# Nanobody design against a Pseudomonas DUF3077 protein

The target is a DUF3077 domain-containing protein from an unclassified Pseudomonas, and the sequence used may be just one domain of it.

Target sequence: MKKLVPDPPPTSIPQPEIPGFSLINPPSTEQCEALVHALTLTVQQTYSVLLDSDPGPQRDAMAINIRLLSRMVSALADHSDLPI

Starting nanobody (VHH, 117 residues): QVQLQESGGGLVQAGGSLRLSCKASGIVSSIFLMTWYRQAPGKERELVALIDHNGFAGTVDSVKGRFTISRDNVQNTVYLEMNNLKPEDTAVYYCNADTFKDDPPYWGQGTQVTVSS

Structure prediction before any mutation:
Amino acid sequence: MKKLVPDPPPTSIPQPEIPGFSLINPPSTEQCEALVHALTLTVQQTYSVLLDSDPGPQRDAMAINIRLLSRMVSALADHSDLPI
Amino acid sequence: QVQLQESGGGLVQAGGSLRLSCKASGIVSSIFLMTWYRQAPGKERELVALIDHNGFAGTVDSVKGRFTISRDNVQNTVYLEMNNLKPEDTAVYYCNADTFKDDPPYWGQGTQVTVSS
């Protein structure tokens, strides 16, 4: 197993796997476009917070948020055949 | 599924410049974020810069104005241009890729940057 460059132990908080999901009552293509746009802007603001954060559990949480938001964007785009 | 290879490190005098490269191969269309980290001896690894698949780019405050991150989508390569280098920039620099898929992040092997006084 190729070892990642380890983060400093982040106070032993485990890194959760983020399960996939699907929309139960899916929005229209136009609504998906609006959601993807809004989520993309939210991810960009989260990058700014990450860049301003000190190392530690709070910065690690922002990295998890970025992954969650990006997977939501991917799921919405796949559902409505939007490019991302 | 994604492989990363850093290059461009070396020894440089304070005030000098280097350009690091991180070439991505494999399923590169799945990458949404590329990040540079660095780790100096005896210190924790720290974030330096990031660039996403839409072209949003930024650096941490400690290197703002000196470091610039950019991307070449034809070469699938991310660059870290480092100017006005200082001895405190001495570290192993690692690139990292996050993907849209349910994968853990991918890491390169690192490239050494040494800035002498």
């Amino acid at each position: 197993m190729k070892k990642l460059v380890p983060d400093p132990p982040p106070t032993s908080i485990p890194q959760p796997e983020i399960p996939g999901f699907s929309l139960i009552n899916p929005p229209s293509t136009e609504q998906c476009e609006a959601l993807v746009h809004a989520l993309t802007l939210t991810v960009q603001q989260t990058y700014s917070v990450l860049l301003d954060s000190d190392p530690g559990p709070q910065r690690d949480a922002m990295a998890i948020n970025i992954r969650l938001l990006s997977r939501m964007v991917s799921a919405l785009a796949d559902h409505s055949d939007l490019p991302i | 599924q994604v492989q990363l290879q850093e290059s461009g490190g070396g020894l440089v005098q304070a005030g000098g410049s280097l350009r690091l490269s991180c070439k991505a191969s494999g399923i590169v269309s799945s990458i949404f974020l590329m990040t540079w980290y660095r780790q100096a001896p005896g210190k924790e690894r720290e974030l330096v810069a990031l660039i996403d698949h839409n072209g949003f780019a930024g650096t941490v405050d400690s290197v703002k104005g000196r470091f610039t991150i950019s991307r070449d989508n034809v070469q699938n390569t991310v660059y870290l241009e480092m100017n006005n280098l200082k001895p405190e920039d001495t570290a192993v620099y690692y690139c990292n890729a996050d993907t849209f898929k349910d994968d853990p992040p991918y890491w390169g092997q690192g490239t050494q940057v040494t800035v002498s006084s």

Numbering runs sequentially along each chain, not by an antibody scheme. Every structure and binding effect described here is a computed prediction, not a measurement.

The site is mostly helical. Target Q44, Y47, L50 and L51 form a largely hydrophobic patch, and target I66, R67, S70, R71 and S74 form a more basic one, with I84 in a loop. Initially, binder L33, L47, L50, F56 and V60 cover the first patch, while F32 and CDR3 meet the second.

## 1. D52N and T59A

D52N with T59A probably leaves the binder holding the target less tightly. In CDR2, D52 packs against and hydrogen-bonds to target Y47, while T59 only grazes target L51. The variant has no reliable pose, so its contacts are unknown. Asparagine may be a poorer partner for the tyrosine hydroxyl, but the two changes cannot be separated.

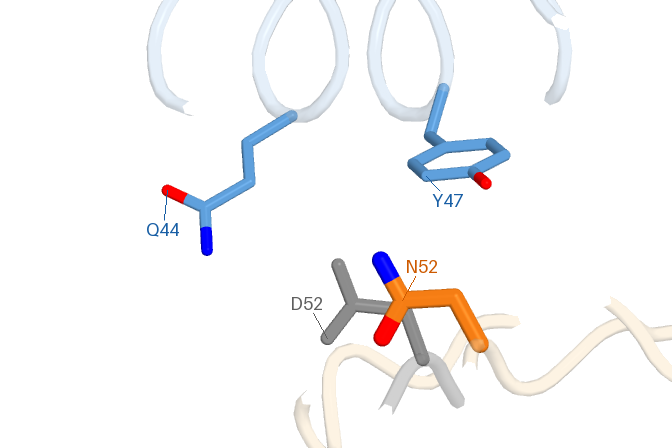
D52N near target Q44 and Y47, with the old side chain gray, the new one orange and target residues blue. Here and below, any dashes link polar atoms that lie close in one sampled model; some don't hold up in repeat predictions, and the text doesn't count them.

## 2. L33I and H53R

L33I with H53R is classed as strongly reducing predicted affinity. L33 in CDR1 rests on target Y47, and H53 in CDR2 brushes target I84. No dependable pose emerges. Branching nearer the backbone could spoil the fit to the ring, or arginine could suit the hydrophobic I84 poorly.

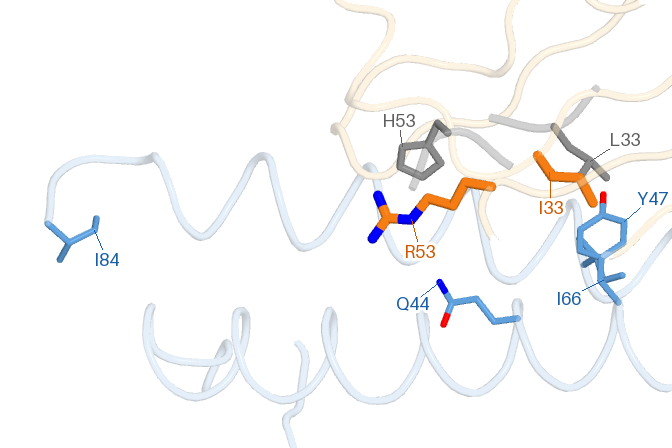
L33I and H53R with target Q44, Y47, I66 and I84.

## 3. G58L and D102Y

For this binder, G58L with D102Y greatly hinders predicted binding. G58 in CDR2 lies at the edge of target L51, and D102 in CDR3 forms a salt bridge with target R71. The new pose is uncertain, but tyrosine cannot supply that charge, and leucine adds bulk where there was no side chain.

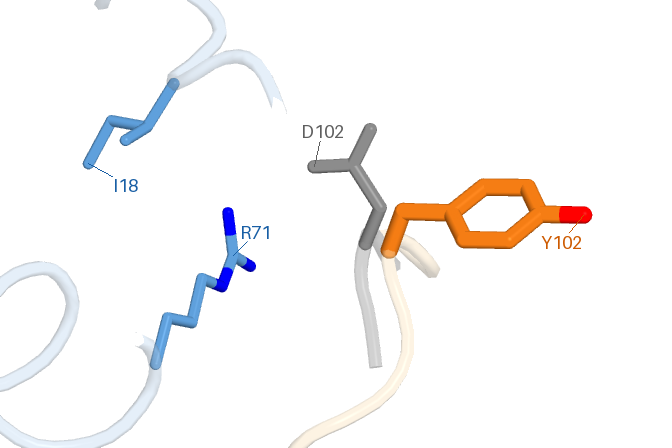
D102Y overlaid on the earlier pose, with target I18 and R71.

## 4. L33N, L50P, F56Y and T99Y

Under L33N, L50P, F56Y and T99Y, predicted affinity goes down. Binder L33, L50 and F56 all pack on target Y47, while T99 in CDR3 hardly reaches target R71. The variant is not placed with confidence. Altering so much of the hydrophobic cover of Y47 is a plausible cause, and proline may also distort the strand.

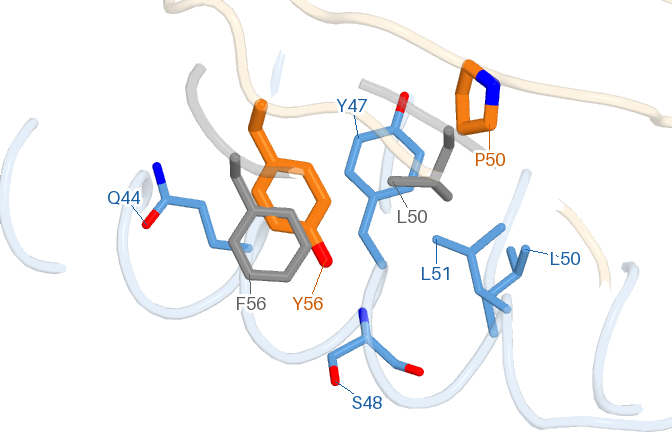
F56Y and L50P with target Q44, Y47, S48, L50 and L51.

## 5. G58V

Judged against the current lead, still the starting design, G58V confers much weaker predicted binding and no settled pose. Glycine's slight contact with target L51 might look like room for a hydrophobic group. This lone change suggests instead that space is tight or that the backbone needs glycine.

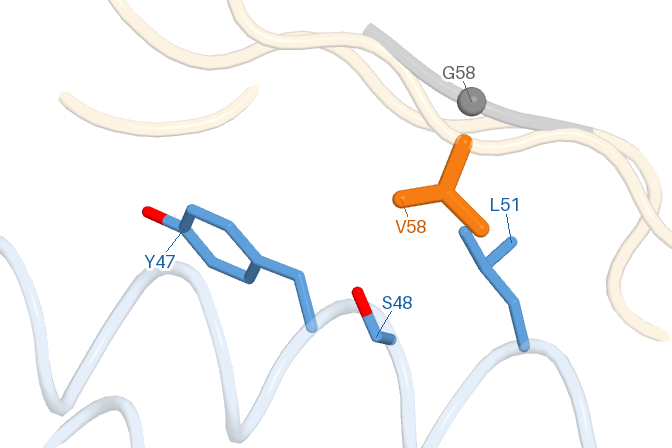
G58V overlaid on the earlier pose, with target Y47, S48 and L51.

## 6. I31V and N54D

I31V with N54D probably makes the binder hold the target more tightly. In CDR1, I31 has no steady contact, whereas the smaller V31 packs on target S74. In CDR2, N54 only skims target T40 and Q44, whereas D54 hydrogen-bonds to Q44, whose amide is a good donor for a carboxylate.

The pose also shifts. Binder D52 gains a hydrogen bond to Q44, and F100 gains packing on target R67 and a backbone hydrogen bond to target R71. Binder F32 leaves target I66, R67 and S70. Neither change can be credited alone, and both carry forward.

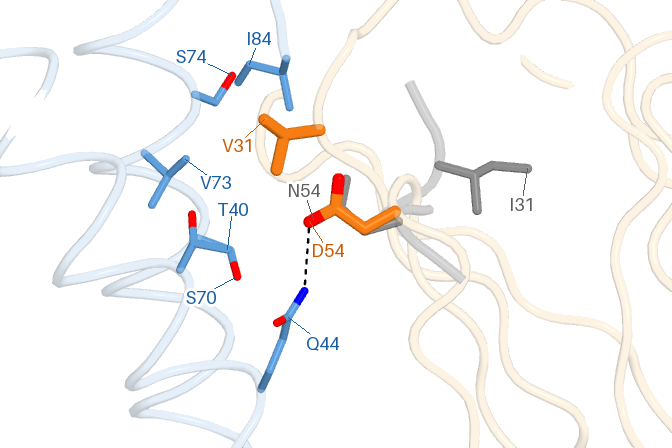
N54D and I31V with target T40, Q44, S70, V73, S74 and I84.

## 7. S30G

S30G is classed as enhancing predicted affinity. This CDR1 position only grazes target I84 before and after, so the effect appears indirect. Binder V31 and H53 now pack on I84, and K101 gains a backbone hydrogen bond to target R71, although binder D103 loses salt bridges with R67 and R71. Glycine may let the loop settle more closely. The variant becomes the current lead.

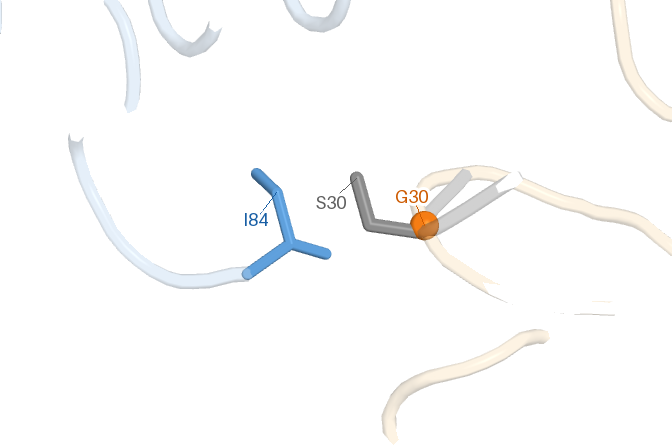
S30G beside target I84, with the old binder overlaid on the new pose.

## 8. V31I, L50G, F100E and K101Q

For this binder, V31I, L50G, F100E and K101Q together severely hinder predicted binding. In the current lead, V31 packs on target S70, S74 and I84, L50 on Y47 and L51, and F100 on I66, R67 and S70. The K101 side chain bonds to target S74 and D78. No credible pose remains, perhaps because glycine and glutamate strip hydrophobic surface from both patches.

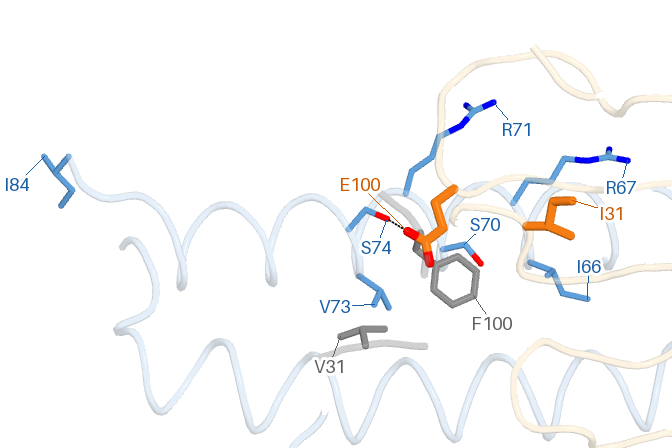
F100E and V31I with target I66, R67, S70, R71, V73, S74 and I84.

## 9. D54Y, G58S, F100D and D102E

Under D54Y, G58S, F100D and D102E, predicted affinity falls sharply, with no clear pose. The changes replace a hydrogen-bond partner of target Q44, the glycine beside target L51 and the ring against target I66, and they lengthen the acid paired with target R71. Extra negative charge near the arginines does not offset this combination.

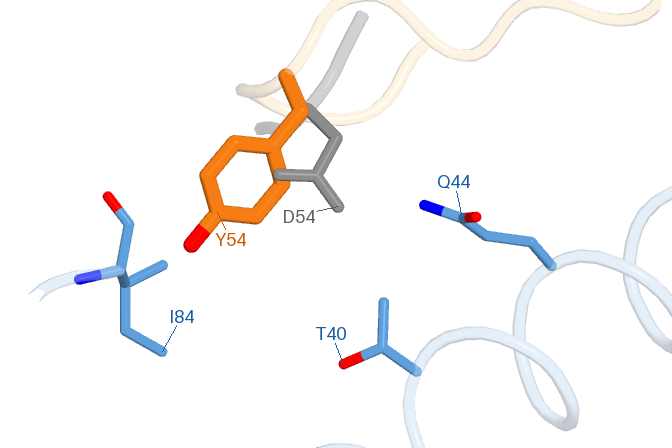
D54Y overlaid on the earlier pose, with target T40, Q44 and I84.

## 10. G30F, L50I, D54G and T59S

Judged against the current lead, G30F, L50I, D54G and T59S confer greatly diminished predicted binding. The pose is unresolved. Phenylalanine could crowd target I84, isoleucine reshapes the contact with target Y47 and L51, and glycine removes a side chain bonded to target Q44. T59S alters only a marginal contact with L51.

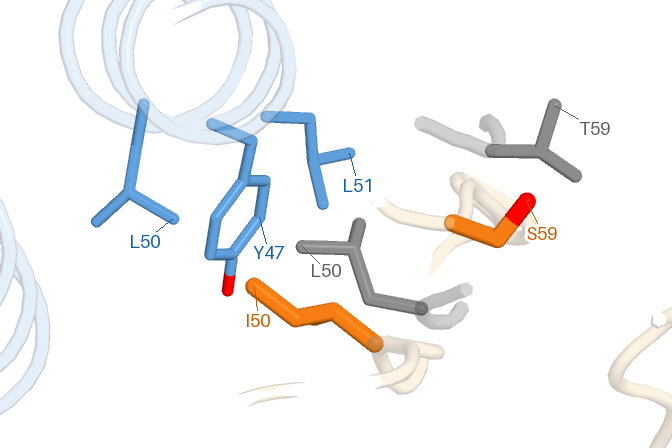
L50I and T59S with target Y47, L50 and L51.

## 11. L50P, G58K, D98Y and F100K

L50P, G58K, D98Y and F100K probably leave the binder holding the target far less tightly, with no trustworthy pose. Proline and K58 alter the surface facing target L51. In CDR3, tyrosine removes the D98 salt bridge to target R67, and K100 replaces a packing ring with a charge the arginines could repel.

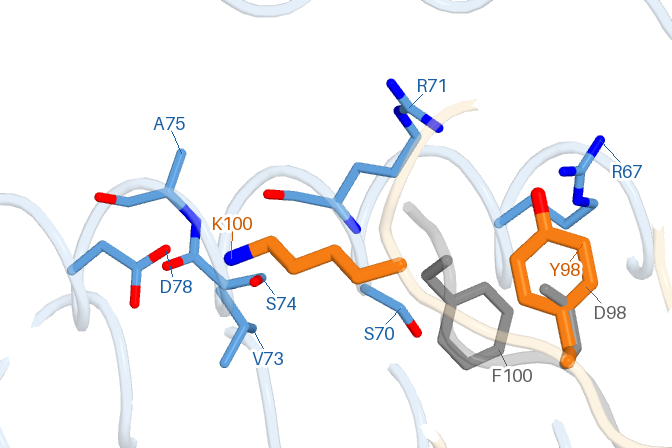
F100K and D98Y overlaid on the earlier pose, with target R67, S70, R71, S74 and D78.

## 12. D54Q, T59G, T99S and K101M

The set D54Q, T59G, T99S and K101M is classed as raising predicted affinity. Q54 keeps the hydrogen bond to target Q44, so that bond needs no charge. G59 still only grazes target L51, and position 99 has no steady contact either way. M101 retains the backbone hydrogen bond to target R71 but gives up lysine's bonds to target S74 and D78. Framework L47 regains packing on target L50.

These contacts do not clearly explain the gain, though removing a positive charge near R71 may help. All four changes carry forward.

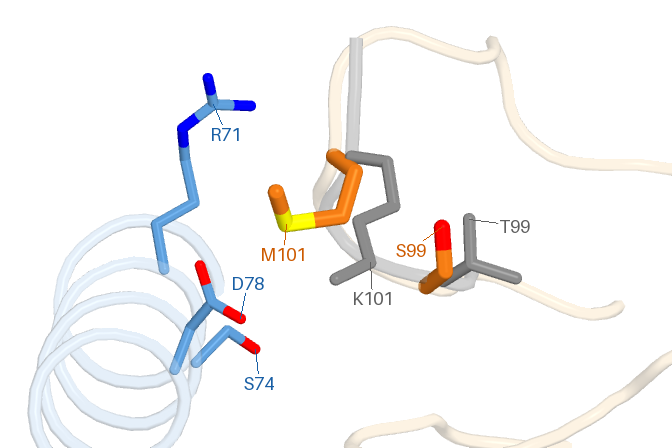
K101M and T99S with target R71, S74 and D78.

## 13. L50R

For this binder, L50R greatly hinders predicted binding and leaves no convincing pose. The leucine packs against target Y47 and L51, where a long, charged side chain would be costly to bury. Every variant with proline, glycine or isoleucine here also fares worse, which is consistent with a need for leucine's shape, though only arginine is tested alone.

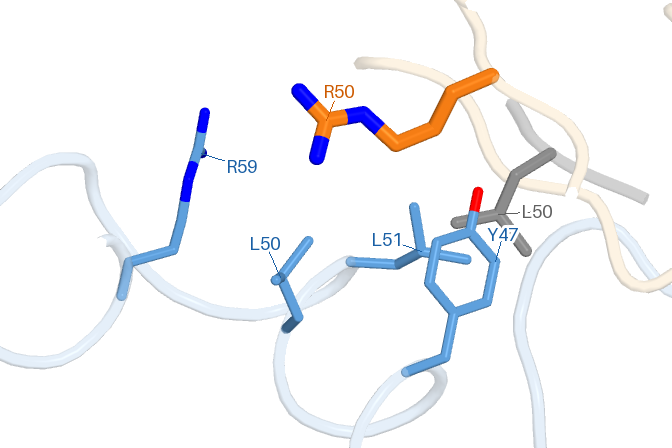
L50R with target Y47, L50, L51 and R59.

## 14. D98R

Under D98R, predicted affinity drops steeply and the pose becomes uncertain. Reversing the charge removes the salt bridge to target R67 and would set two arginines face to face. As a lone change, it supports keeping an acid here.

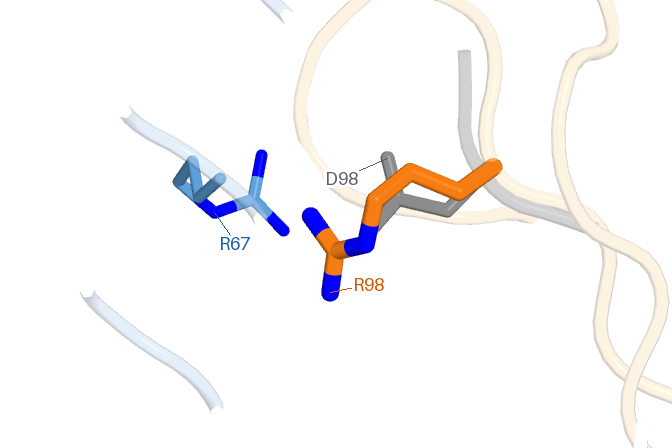
D98R overlaid on the earlier pose, with target R67.

## 15. L33Y and D98Y

Judged against the current lead, L33Y with D98Y confers much poorer predicted binding, without a reliable pose. Tyrosine may be too large for leucine's place against target Y47, and Y98 cannot form the salt bridge to target R67. Either could account for the loss.

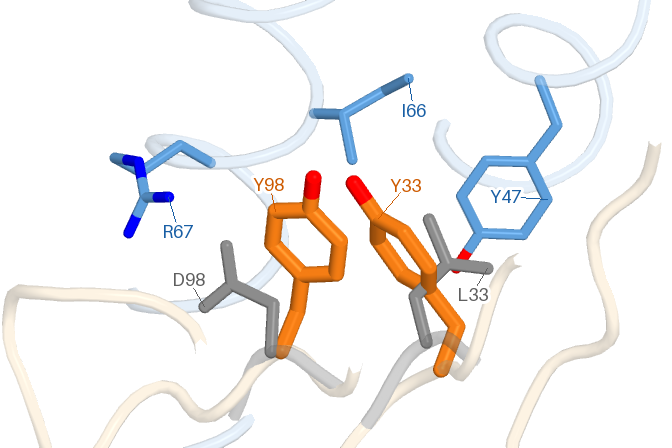
L33Y and D98Y overlaid on the earlier pose, with target Y47, I66 and R67.

## 16. G58F

G58F probably loosens the binder's hold considerably, and no pose stands out. As with valine, adding a side chain beside target L51 is enough to do this. Variants carrying leucine, serine or lysine here agree, pointing to tight space or a backbone preference for glycine.

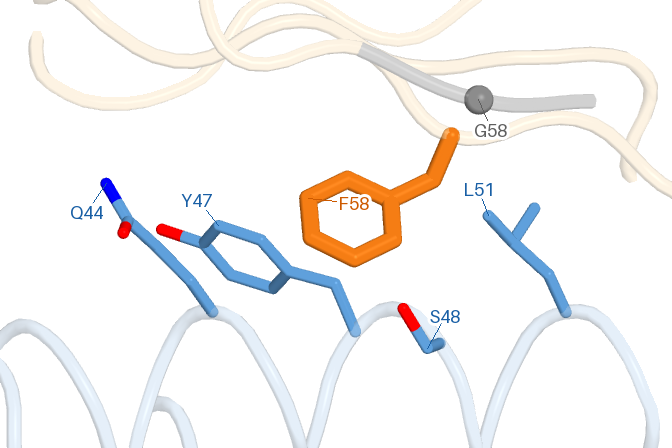
G58F overlaid on the earlier pose, with target Q44, Y47, S48 and L51.

## 17. F56L and F100W

F56L with F100W is classed as greatly reducing predicted affinity, with the pose undetermined. F56 packs on target Q44 and Y47, and F100 on target I66, R67 and S70. Both replacements are hydrophobic, so shape is the likelier problem: leucine lacks the flat ring, and tryptophan enlarges it.

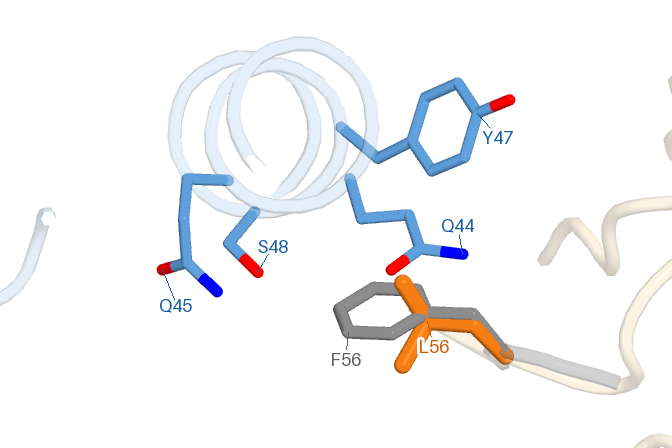
F56L overlaid on the earlier pose, with target Q44, Q45, Y47 and S48.

## The resulting design

The best design overall comes from step 12 and differs from the start by S30G, I31V, N54Q, T59G, T99S and K101M. Its predicted binding is far better than the starting design's, and its modelled interface is moderately confident.

Final sequence: QVQLQESGGGLVQAGGSLRLSCKASGIVSGVFLMTWYRQAPGKERELVALIDHQGFAGGVDSVKGRFTISRDNVQNTVYLEMNNLKPEDTAVYYCNADSFMDDPPYWGQGTQVTVSS

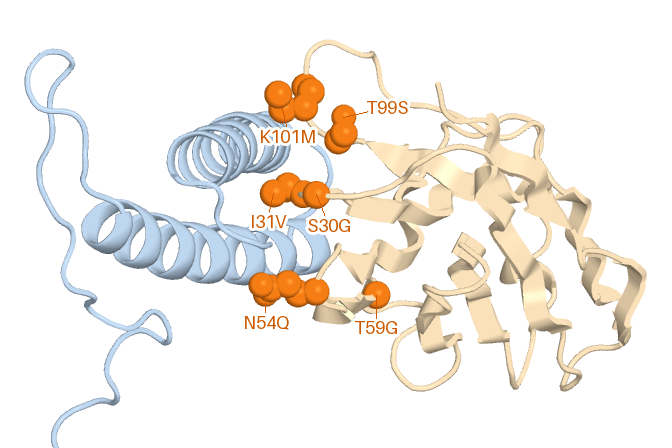
The final complex, with the target pale blue, the binder pale orange and side chains that differ from the start as orange spheres.

## What this target wants

Around target Y47 and L51, the predictions favor close hydrophobic packing from binder L33, L47, L50, F56 and V60, with glycine at 58. Target Q44 takes hydrogen bonds from binder D52 and from an acid or amide at 54.

On the basic patch, they favor acids at binder 98 and 102 for target R67 and R71, and phenylalanine at 100 against I66, R67 and S70. Position 101 bonds through its backbone and need not be charged. Near target I84, they favor glycine at 30, with V31 and H53 providing the packing.

The clearest things to avoid are a side chain at 58 and arginine at 50 or 98, each tested through single changes. Replacing L33, F56, F100 or D102 also looks unfavorable, but that evidence comes only from combined changes.